Interviewer: The target is a peptidyl-prolyl cis-trans isomerase from a Gemmatimonadota bacterium: MEFDATLDLDGPDLVRLDSGLRYLVLGEGTGEPAASGDQVEIRYTGWLTDGREFDSGSFPFALGGGGVIAGFDQGVEGMKVGERRTIVIPPELGYGETGAAGGLIPPGATLVFGIELTRITR

The starting nanobody, numbered sequentially along its chain, is: QVQLQESGGGLVQPGGSLRLSCAASGFTSSIKYMGWFRQAPGKEREFVAASNPFLGTTNYADSVKGRFTISTDNAKNTVYLQMNSLNSGDTAVYYCAAGVHIPYVPDRPEGYAYWGQGTQVTVSS

Backbone model:
Amino acid sequence: MEFDATLDLDGPDLVRLDSGLRYLVLGEGTGEPAASGDQVEIRYTGWLTDGREFDSGSFPFALGGGGVIAGFDQGVEGMKVGERRTIVIPPELGYGETGAAGGLIPPGATLVFGIELTRITR
Amino acid sequence: QVQLQESGGGLVQPGGSLRLSCAASGFTSSIKYMGWFRQAPGKEREFVAASNPFLGTTNYADSVKGRFTISTDNAKNTVYLQMNSLNSGDTAVYYCAAGVHIPYVPDRPEGYAYWGQGTQVTVSS
């Protein structure tokens, strides 16, 4: 996935949850939406707001199970298989103020992920 | 693709210290963070400590804060666990683990793709 430098991360096109998570649907999926308790598999790329990539990959997790940062759980809930989103994770739903000045992800960082839901197992 | 080897376990008296080491080999460029877990007989594997150089953070279980220190030697692909003020509750097999995906939280075992075979720590008077 590629970082979209033209997207206004605080703009009106994003859906905003009460938690502060924001997301934009880039491609629709099909079937039943992912719900808490489902096993999901996600393809992802993660960037800082300046477009530096910090991680990419594909991995499974239990949605709502506490095994991933909270913004990832919230950003995946309701996705259908094949759906693609940009999610914008504020620090309180990501890594917070933790970290050192020399870390790749600085304290208080907002994170941008491009995600695709590839599988739901119920 | 990644192999982990723990060392430094043994028998120690209460109040004593041990230093565990874990050397990583293979495709170590895939590793994003490393951690220590432990398992006492009849209990589930529990989180001890983790180091994430991407975040520049360390995390500790409450039961070991102030007594244990995780550190790394990136030149040797090695993580250490300095264990001070040991008590009988610290008796367990200690496992080194490596994670490869940053969105996993560091204090859950499902966030770790690679595991060592473990080293026994026994705290006994």

Designer: All the structures and binding effects here come from computation rather than measurement.

Interviewer: For binding, is the nanobody's P103S/Y104F variant an improvement or a regression?

Designer: A large predicted regression. In the parent sequence, CDR3 Pro103 nestles against the target's Tyr44, Phe59, Phe72 and Phe113, while neighbouring Tyr104 touches target Phe59 and hydrogen-bonds to the Pro60 backbone. The variant cannot be placed reliably. Polar serine may suit that aromatic pocket poorly, but this pair doesn't separate the two mutations.

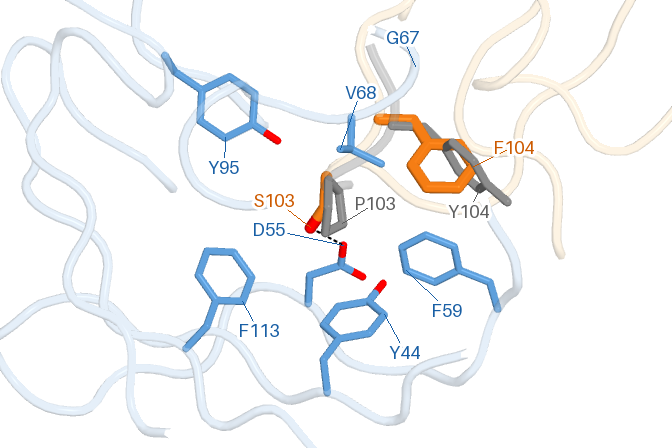
P103S/Y104F, with old side chains gray, new ones orange and target residues blue, including Tyr44, Phe59 and Phe113. Only one of the repeated predictions is pictured each time, with dashes for its possible hydrogen bonds; some don't hold up in repeat predictions, and the text doesn't count them.

Interviewer: True or false: I102W would boost affinity for the target.

Designer: False; predicted affinity drops sharply. Ile102 in CDR3 rests against the target's Asp55 and Tyr95 and hydrogen-bonds to both through its backbone. With tryptophan, no convincing bound arrangement emerges, perhaps because the double ring is too bulky.

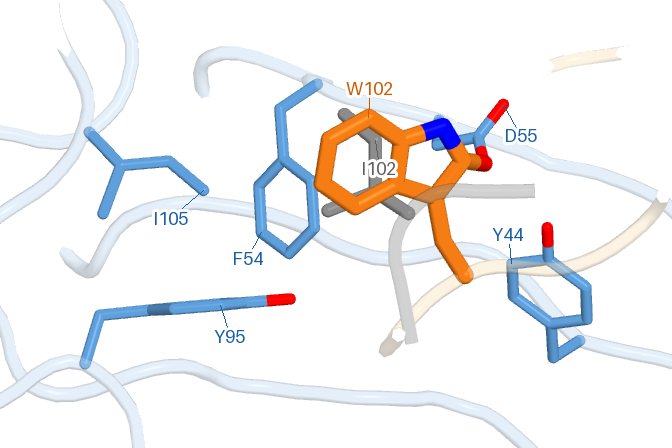
I102W beside target Tyr44, Asp55 and Tyr95.

Interviewer: Can you help me understand how F54M/V100P affects recognition?

Designer: Predicted recognition suffers badly. The binder's Phe54, in CDR2, pairs its backbone with target Leu104 and Ile105, while Val100 in CDR3 only grazes target Asp55. The variant has no dependable pose. Proline could distort CDR3, or the lost aromatic ring could matter.

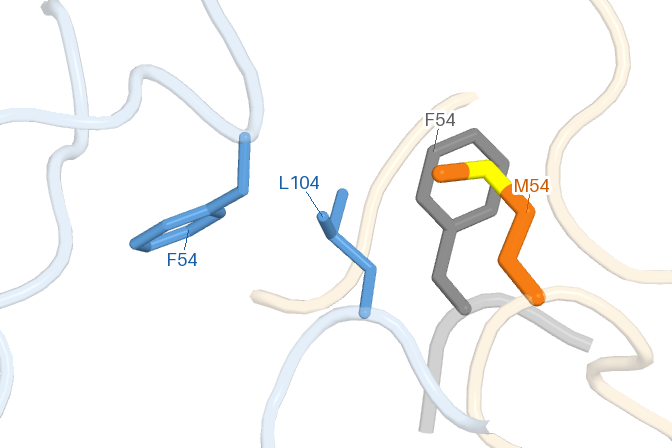
F54M laid onto the parent's pose, with target Phe54 and Leu104.

Interviewer: Is P103L/P106D a step forward or back from the parent sequence?

Designer: A long step back in predicted binding. Leu103 keeps proline's pocket contacts and adds packing against target Ile69, while CDR3 position 106 has no lasting contact before or after. Elsewhere, binder Lys32 loses its salt bridge to target Asp55, and binder Phe54 trades its backbone bonds with target Leu104 and Ile105 for contacts with Tyr95, Ala100 and Ala101. The nanobody seems to sit differently.

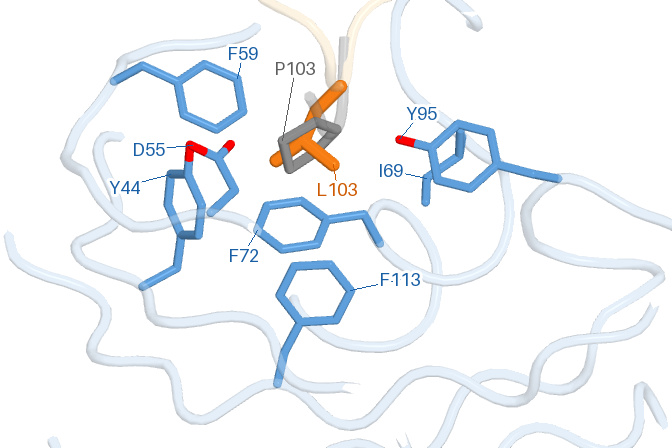
P103L among target Tyr44, Phe59, Ile69 and Phe72.

Interviewer: True or false: P103L alone would raise affinity.

Designer: False; computed affinity falls steeply, so leucine is harmful even without P106D. Proline's aromatic packing and backbone bond to target Ile69 give way to an uncertain pose. I infer that hydrophobicity isn't enough, and that proline's compact ring and constrained backbone both help.

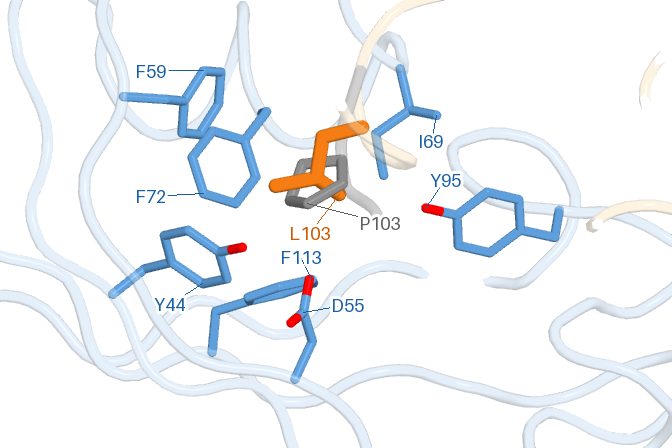
P103L with target Tyr44, Phe59, Phe72 and Phe113.

Interviewer: What does I102Y do to recognition?

Designer: Recognition is predicted to suffer greatly. Tyr102 retains the packing and backbone hydrogen bond with target Asp55 but loses both with Tyr95. Together with the tryptophan result, that suggests a large aromatic residue cannot settle against both partners.

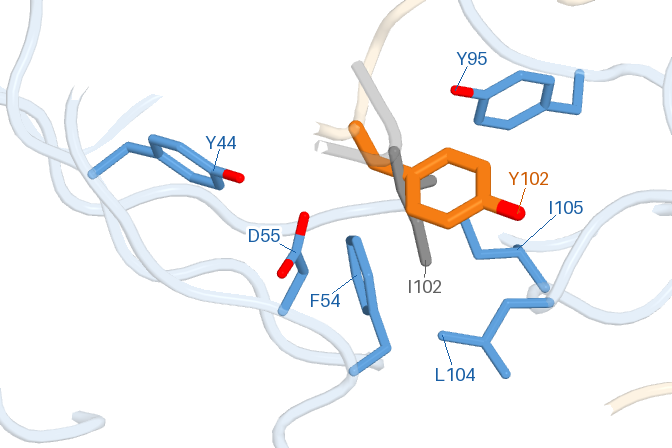
I102Y near target Phe54, Asp55 and Tyr95.

Interviewer: Is V100I/I102T an improvement or a regression?

Designer: A predicted improvement, and it becomes the parent sequence. Thr102 keeps the backbone bonds to target Asp55 and Tyr95 and adds side-chain hydrogen bonds to both, though it stops packing against Tyr95. Ile100, like valine, only brushes Asp55. Threonine is branched like isoleucine but offers a hydroxyl to these polar partners, a plausible explanation, although neither mutation is tested alone.

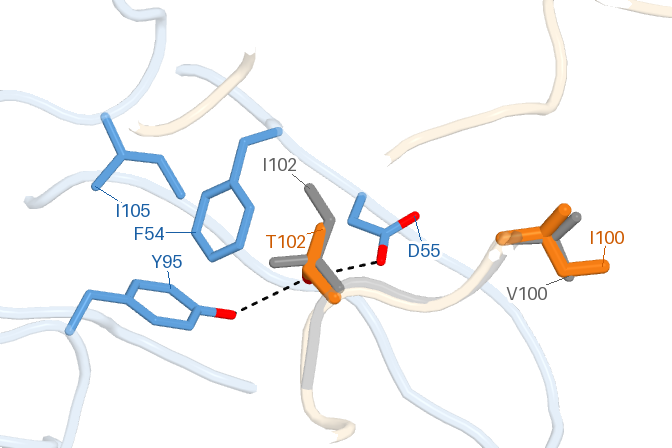
V100I/I102T with target Phe54, Asp55, Tyr95 and Ile105.

Interviewer: True or false: H101E would strengthen binding.

Designer: False; modelled binding is far weaker. His101 in CDR3 hydrogen-bonds to target Tyr44 and lies against Tyr44, Gly57 and Phe59. Glutamate leaves no trustworthy pose. It removes a flat ring and brings negative charge near target Asp55, either of which could be costly.

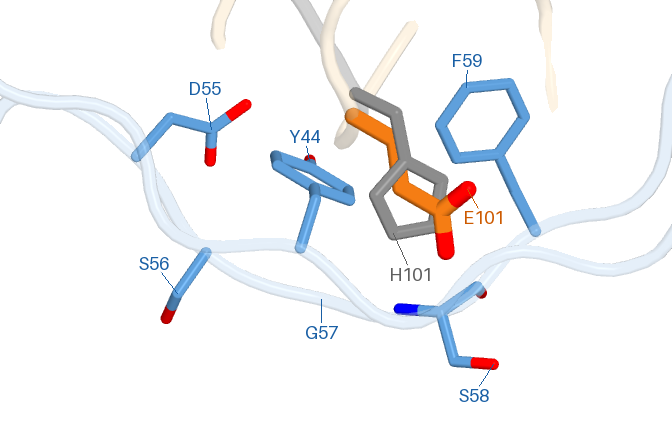
H101E laid onto the parent's pose, with target Tyr44, Asp55, Gly57 and Phe59.

Interviewer: How does P103W affect recognition of the target?

Designer: It suffers severely in the prediction. Pro103 fits against the target's Tyr44, Phe59 and Phe72, whereas the tryptophan variant finds no clear placement. An aromatic pocket needn't welcome another aromatic ring, and this one probably lacks room for so large a group.

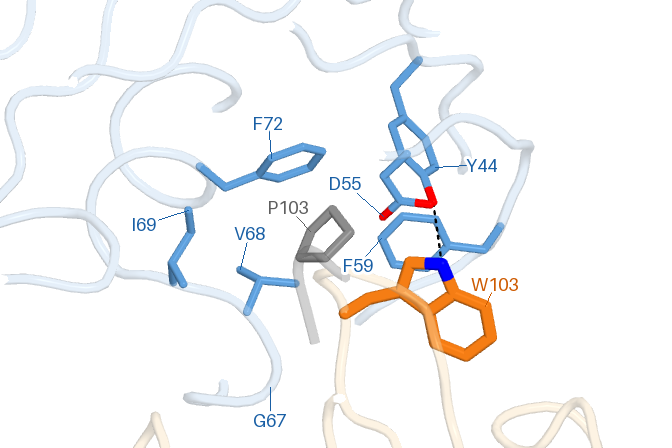
P103W among target Tyr44, Phe59, Ile69 and Phe72.

Interviewer: Does R108S improve on the parent sequence or fall behind it?

Designer: It falls far behind in predicted binding. Arg108 in CDR3 hydrogen-bonds to the target's Gly65 backbone and leans on Gly66, while serine merely skims Gly67. Binder Thr102 also loses its side-chain bond to target Tyr95. Glycine-rich loops expose backbone carbonyls, and serine is probably too short to reach the one arginine uses.

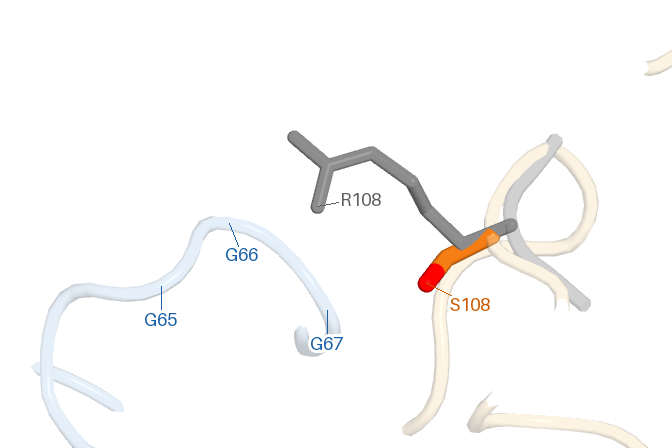
R108S beside target Gly65, Gly66 and Gly67.

Interviewer: True or false: H101Y/P103T would increase affinity.

Designer: False; expected affinity goes down a long way. The binder's His101 and Pro103 both engage target Tyr44 and Phe59, and replacing them leaves the complex unresolved. That fits the other proline replacements, so I can't judge tyrosine at 101 separately.

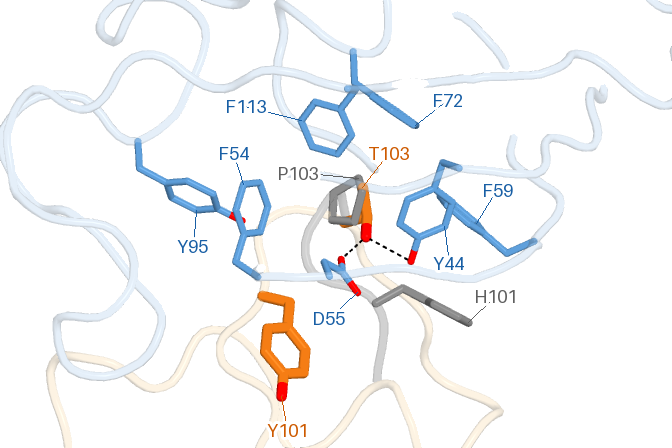
H101Y/P103T with target Tyr44, Phe59, Phe72 and Phe113.

Interviewer: I wonder what Y104F by itself does to recognition.

Designer: Predicted recognition improves, and the mutation joins the parent sequence. Removing the hydroxyl sacrifices the bond to the target's Pro60 backbone, but the ring now meets Phe61 and Val68 as well as Phe59. That hydrophobic patch seems to prefer a nonpolar ring. Binder Phe54 also gains packing against target Tyr95 and Ile105, and binder Glu110 against target Gly67, although Thr102 loses its side-chain bond to target Tyr95. This points to P103S as the trouble in the first variant, albeit in a different parent.

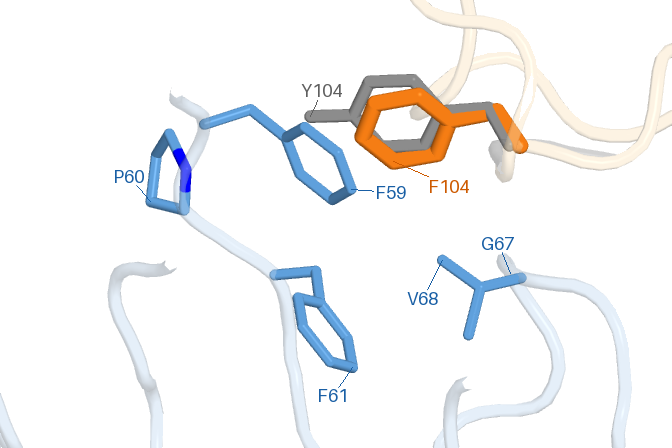
Y104F beside target Phe59, Pro60, Phe61 and Val68.

Interviewer: In terms of binding, is P53W an improvement or a regression?

Designer: A predicted improvement, so it is carried forward too. Neither proline nor tryptophan at this CDR2 position touches the target consistently, so the contacts don't explain the gain.

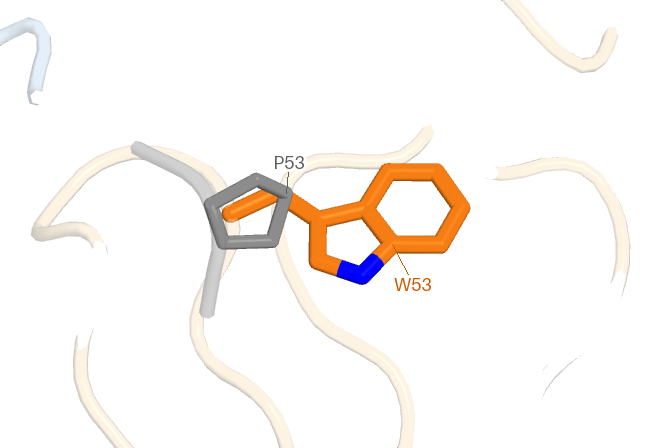
P53W, with no target residue close enough to draw.

Interviewer: True or false: R108E would boost affinity.

Designer: False; computed affinity plunges. Arg108 donates a hydrogen bond to the target's Gly65 backbone, and the glutamate variant has no reliable bound structure. A carboxylate cannot donate that bond. As with serine, the likely problem is losing a donor with long reach.

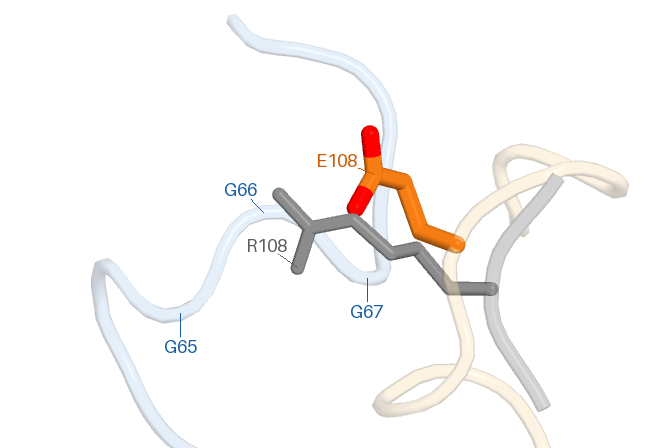
R108E near target Gly65, Gly66 and Gly67.

Interviewer: Could you explain the effect of F54R/L55I on recognition?

Designer: Recognition is predicted to suffer. Both CDR2 positions keep their backbone bonds, and Arg54 adds a hydrogen bond to the backbone of the target's own Phe54. However, it loses packing against target Tyr95 and Ile105, and Ile55 also loses touch with Ile105. Reduced hydrophobic contact may outweigh the new bond, though each mutation's share is unknown.

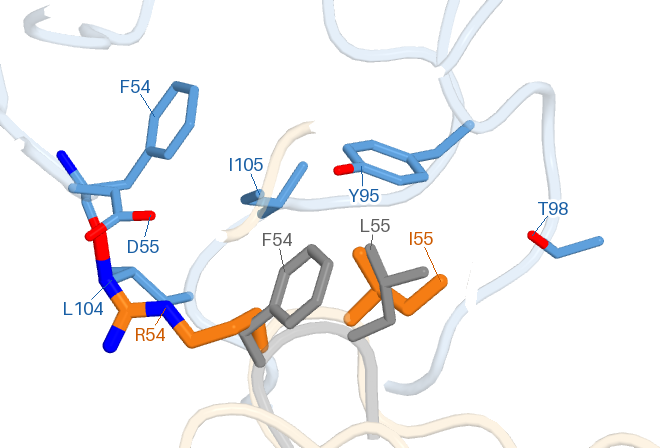
F54R/L55I with target Phe54, Tyr95, Leu104 and Ile105.

Interviewer: Is V105I a gain or a loss for binding?

Designer: Neither; it is predicted to perform on par, and the parent sequence keeps valine. Both residues at this CDR3 position bond backbone to backbone with target Gly67 and lie against Gly67, Val68 and Ile69. The extra carbon finds no new partner.

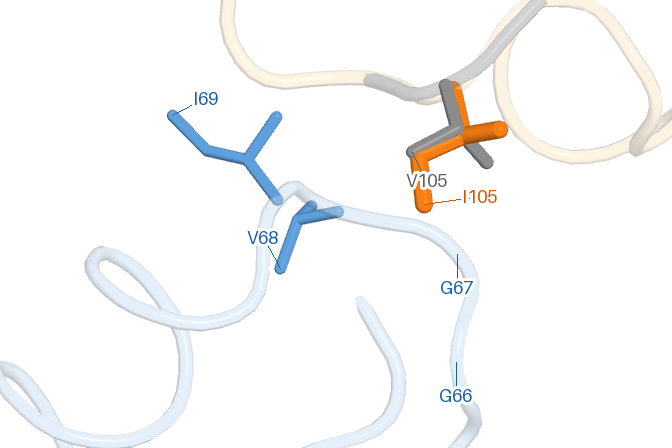
V105I beside target Gly67, Val68 and Ile69.

Interviewer: True or false: F54H would tighten binding.

Designer: False; predicted affinity goes down. His54 preserves the backbone bonds to target Leu104 and Ile105 but loses phenylalanine's packing against those residues and Tyr95. A new contact between binder Lys32 and target Asp55 doesn't compensate. Like arginine, histidine is probably too polar for this patch.

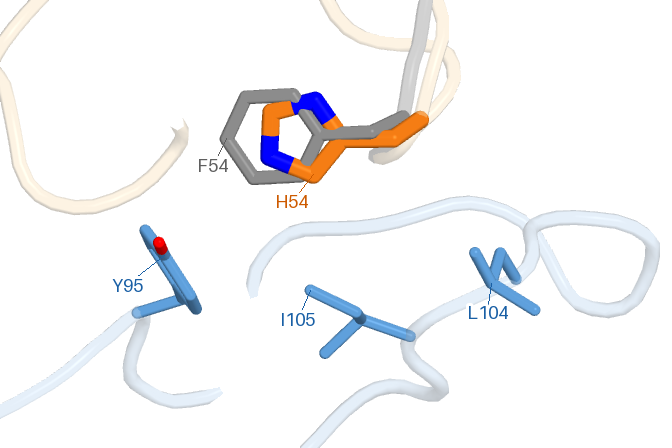
F54H with target Tyr95, Leu104 and Ile105.

Interviewer: Which design comes out best overall?

Designer: The one carrying P53W/V100I/I102T/Y104F, which has a confidently modelled interface and is predicted to bind far better than the starting nanobody: QVQLQESGGGLVQPGGSLRLSCAASGFTSSIKYMGWFRQAPGKEREFVAASNWFLGTTNYADSVKGRFTISTDNAKNTVYLQMNSLNSGDTAVYYCAAGIHTPFVPDRPEGYAYWGQGTQVTVSS

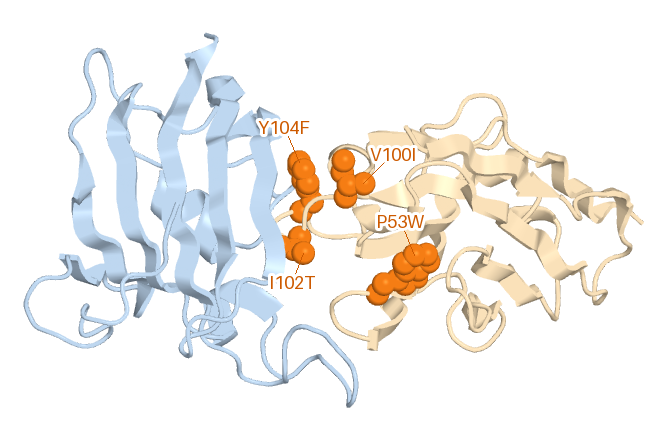
The final complex, with the target pale blue, the binder pale orange and side chains that differ from the start as orange spheres.

Interviewer: What does this target want from a binder?

Designer: The predictions favor a CDR3 with compact Pro103 in the target's pocket of Tyr44, Phe59, Phe72 and Phe113. Around it, they favor His101 bonding to target Tyr44, a small residue such as Thr102 bonding to target Asp55, and nonpolar Phe104 against target Phe59, Phe61 and Val68. Along the target's glycine-rich loop, valine or isoleucine serves at binder position 105, with a long hydrogen-bond donor, arginine, at 108.

In CDR2, they favor hydrophobic Phe54 and Leu55 covering target Tyr95 and Ile105. Trp53 helps for reasons the contacts don't reveal, and CDR3's Ile100 is supported only alongside Thr102. In the binder, they argue against replacing Pro103, large aromatics at 102, glutamate at 101 or 108, serine at 108, and polar side chains at 54.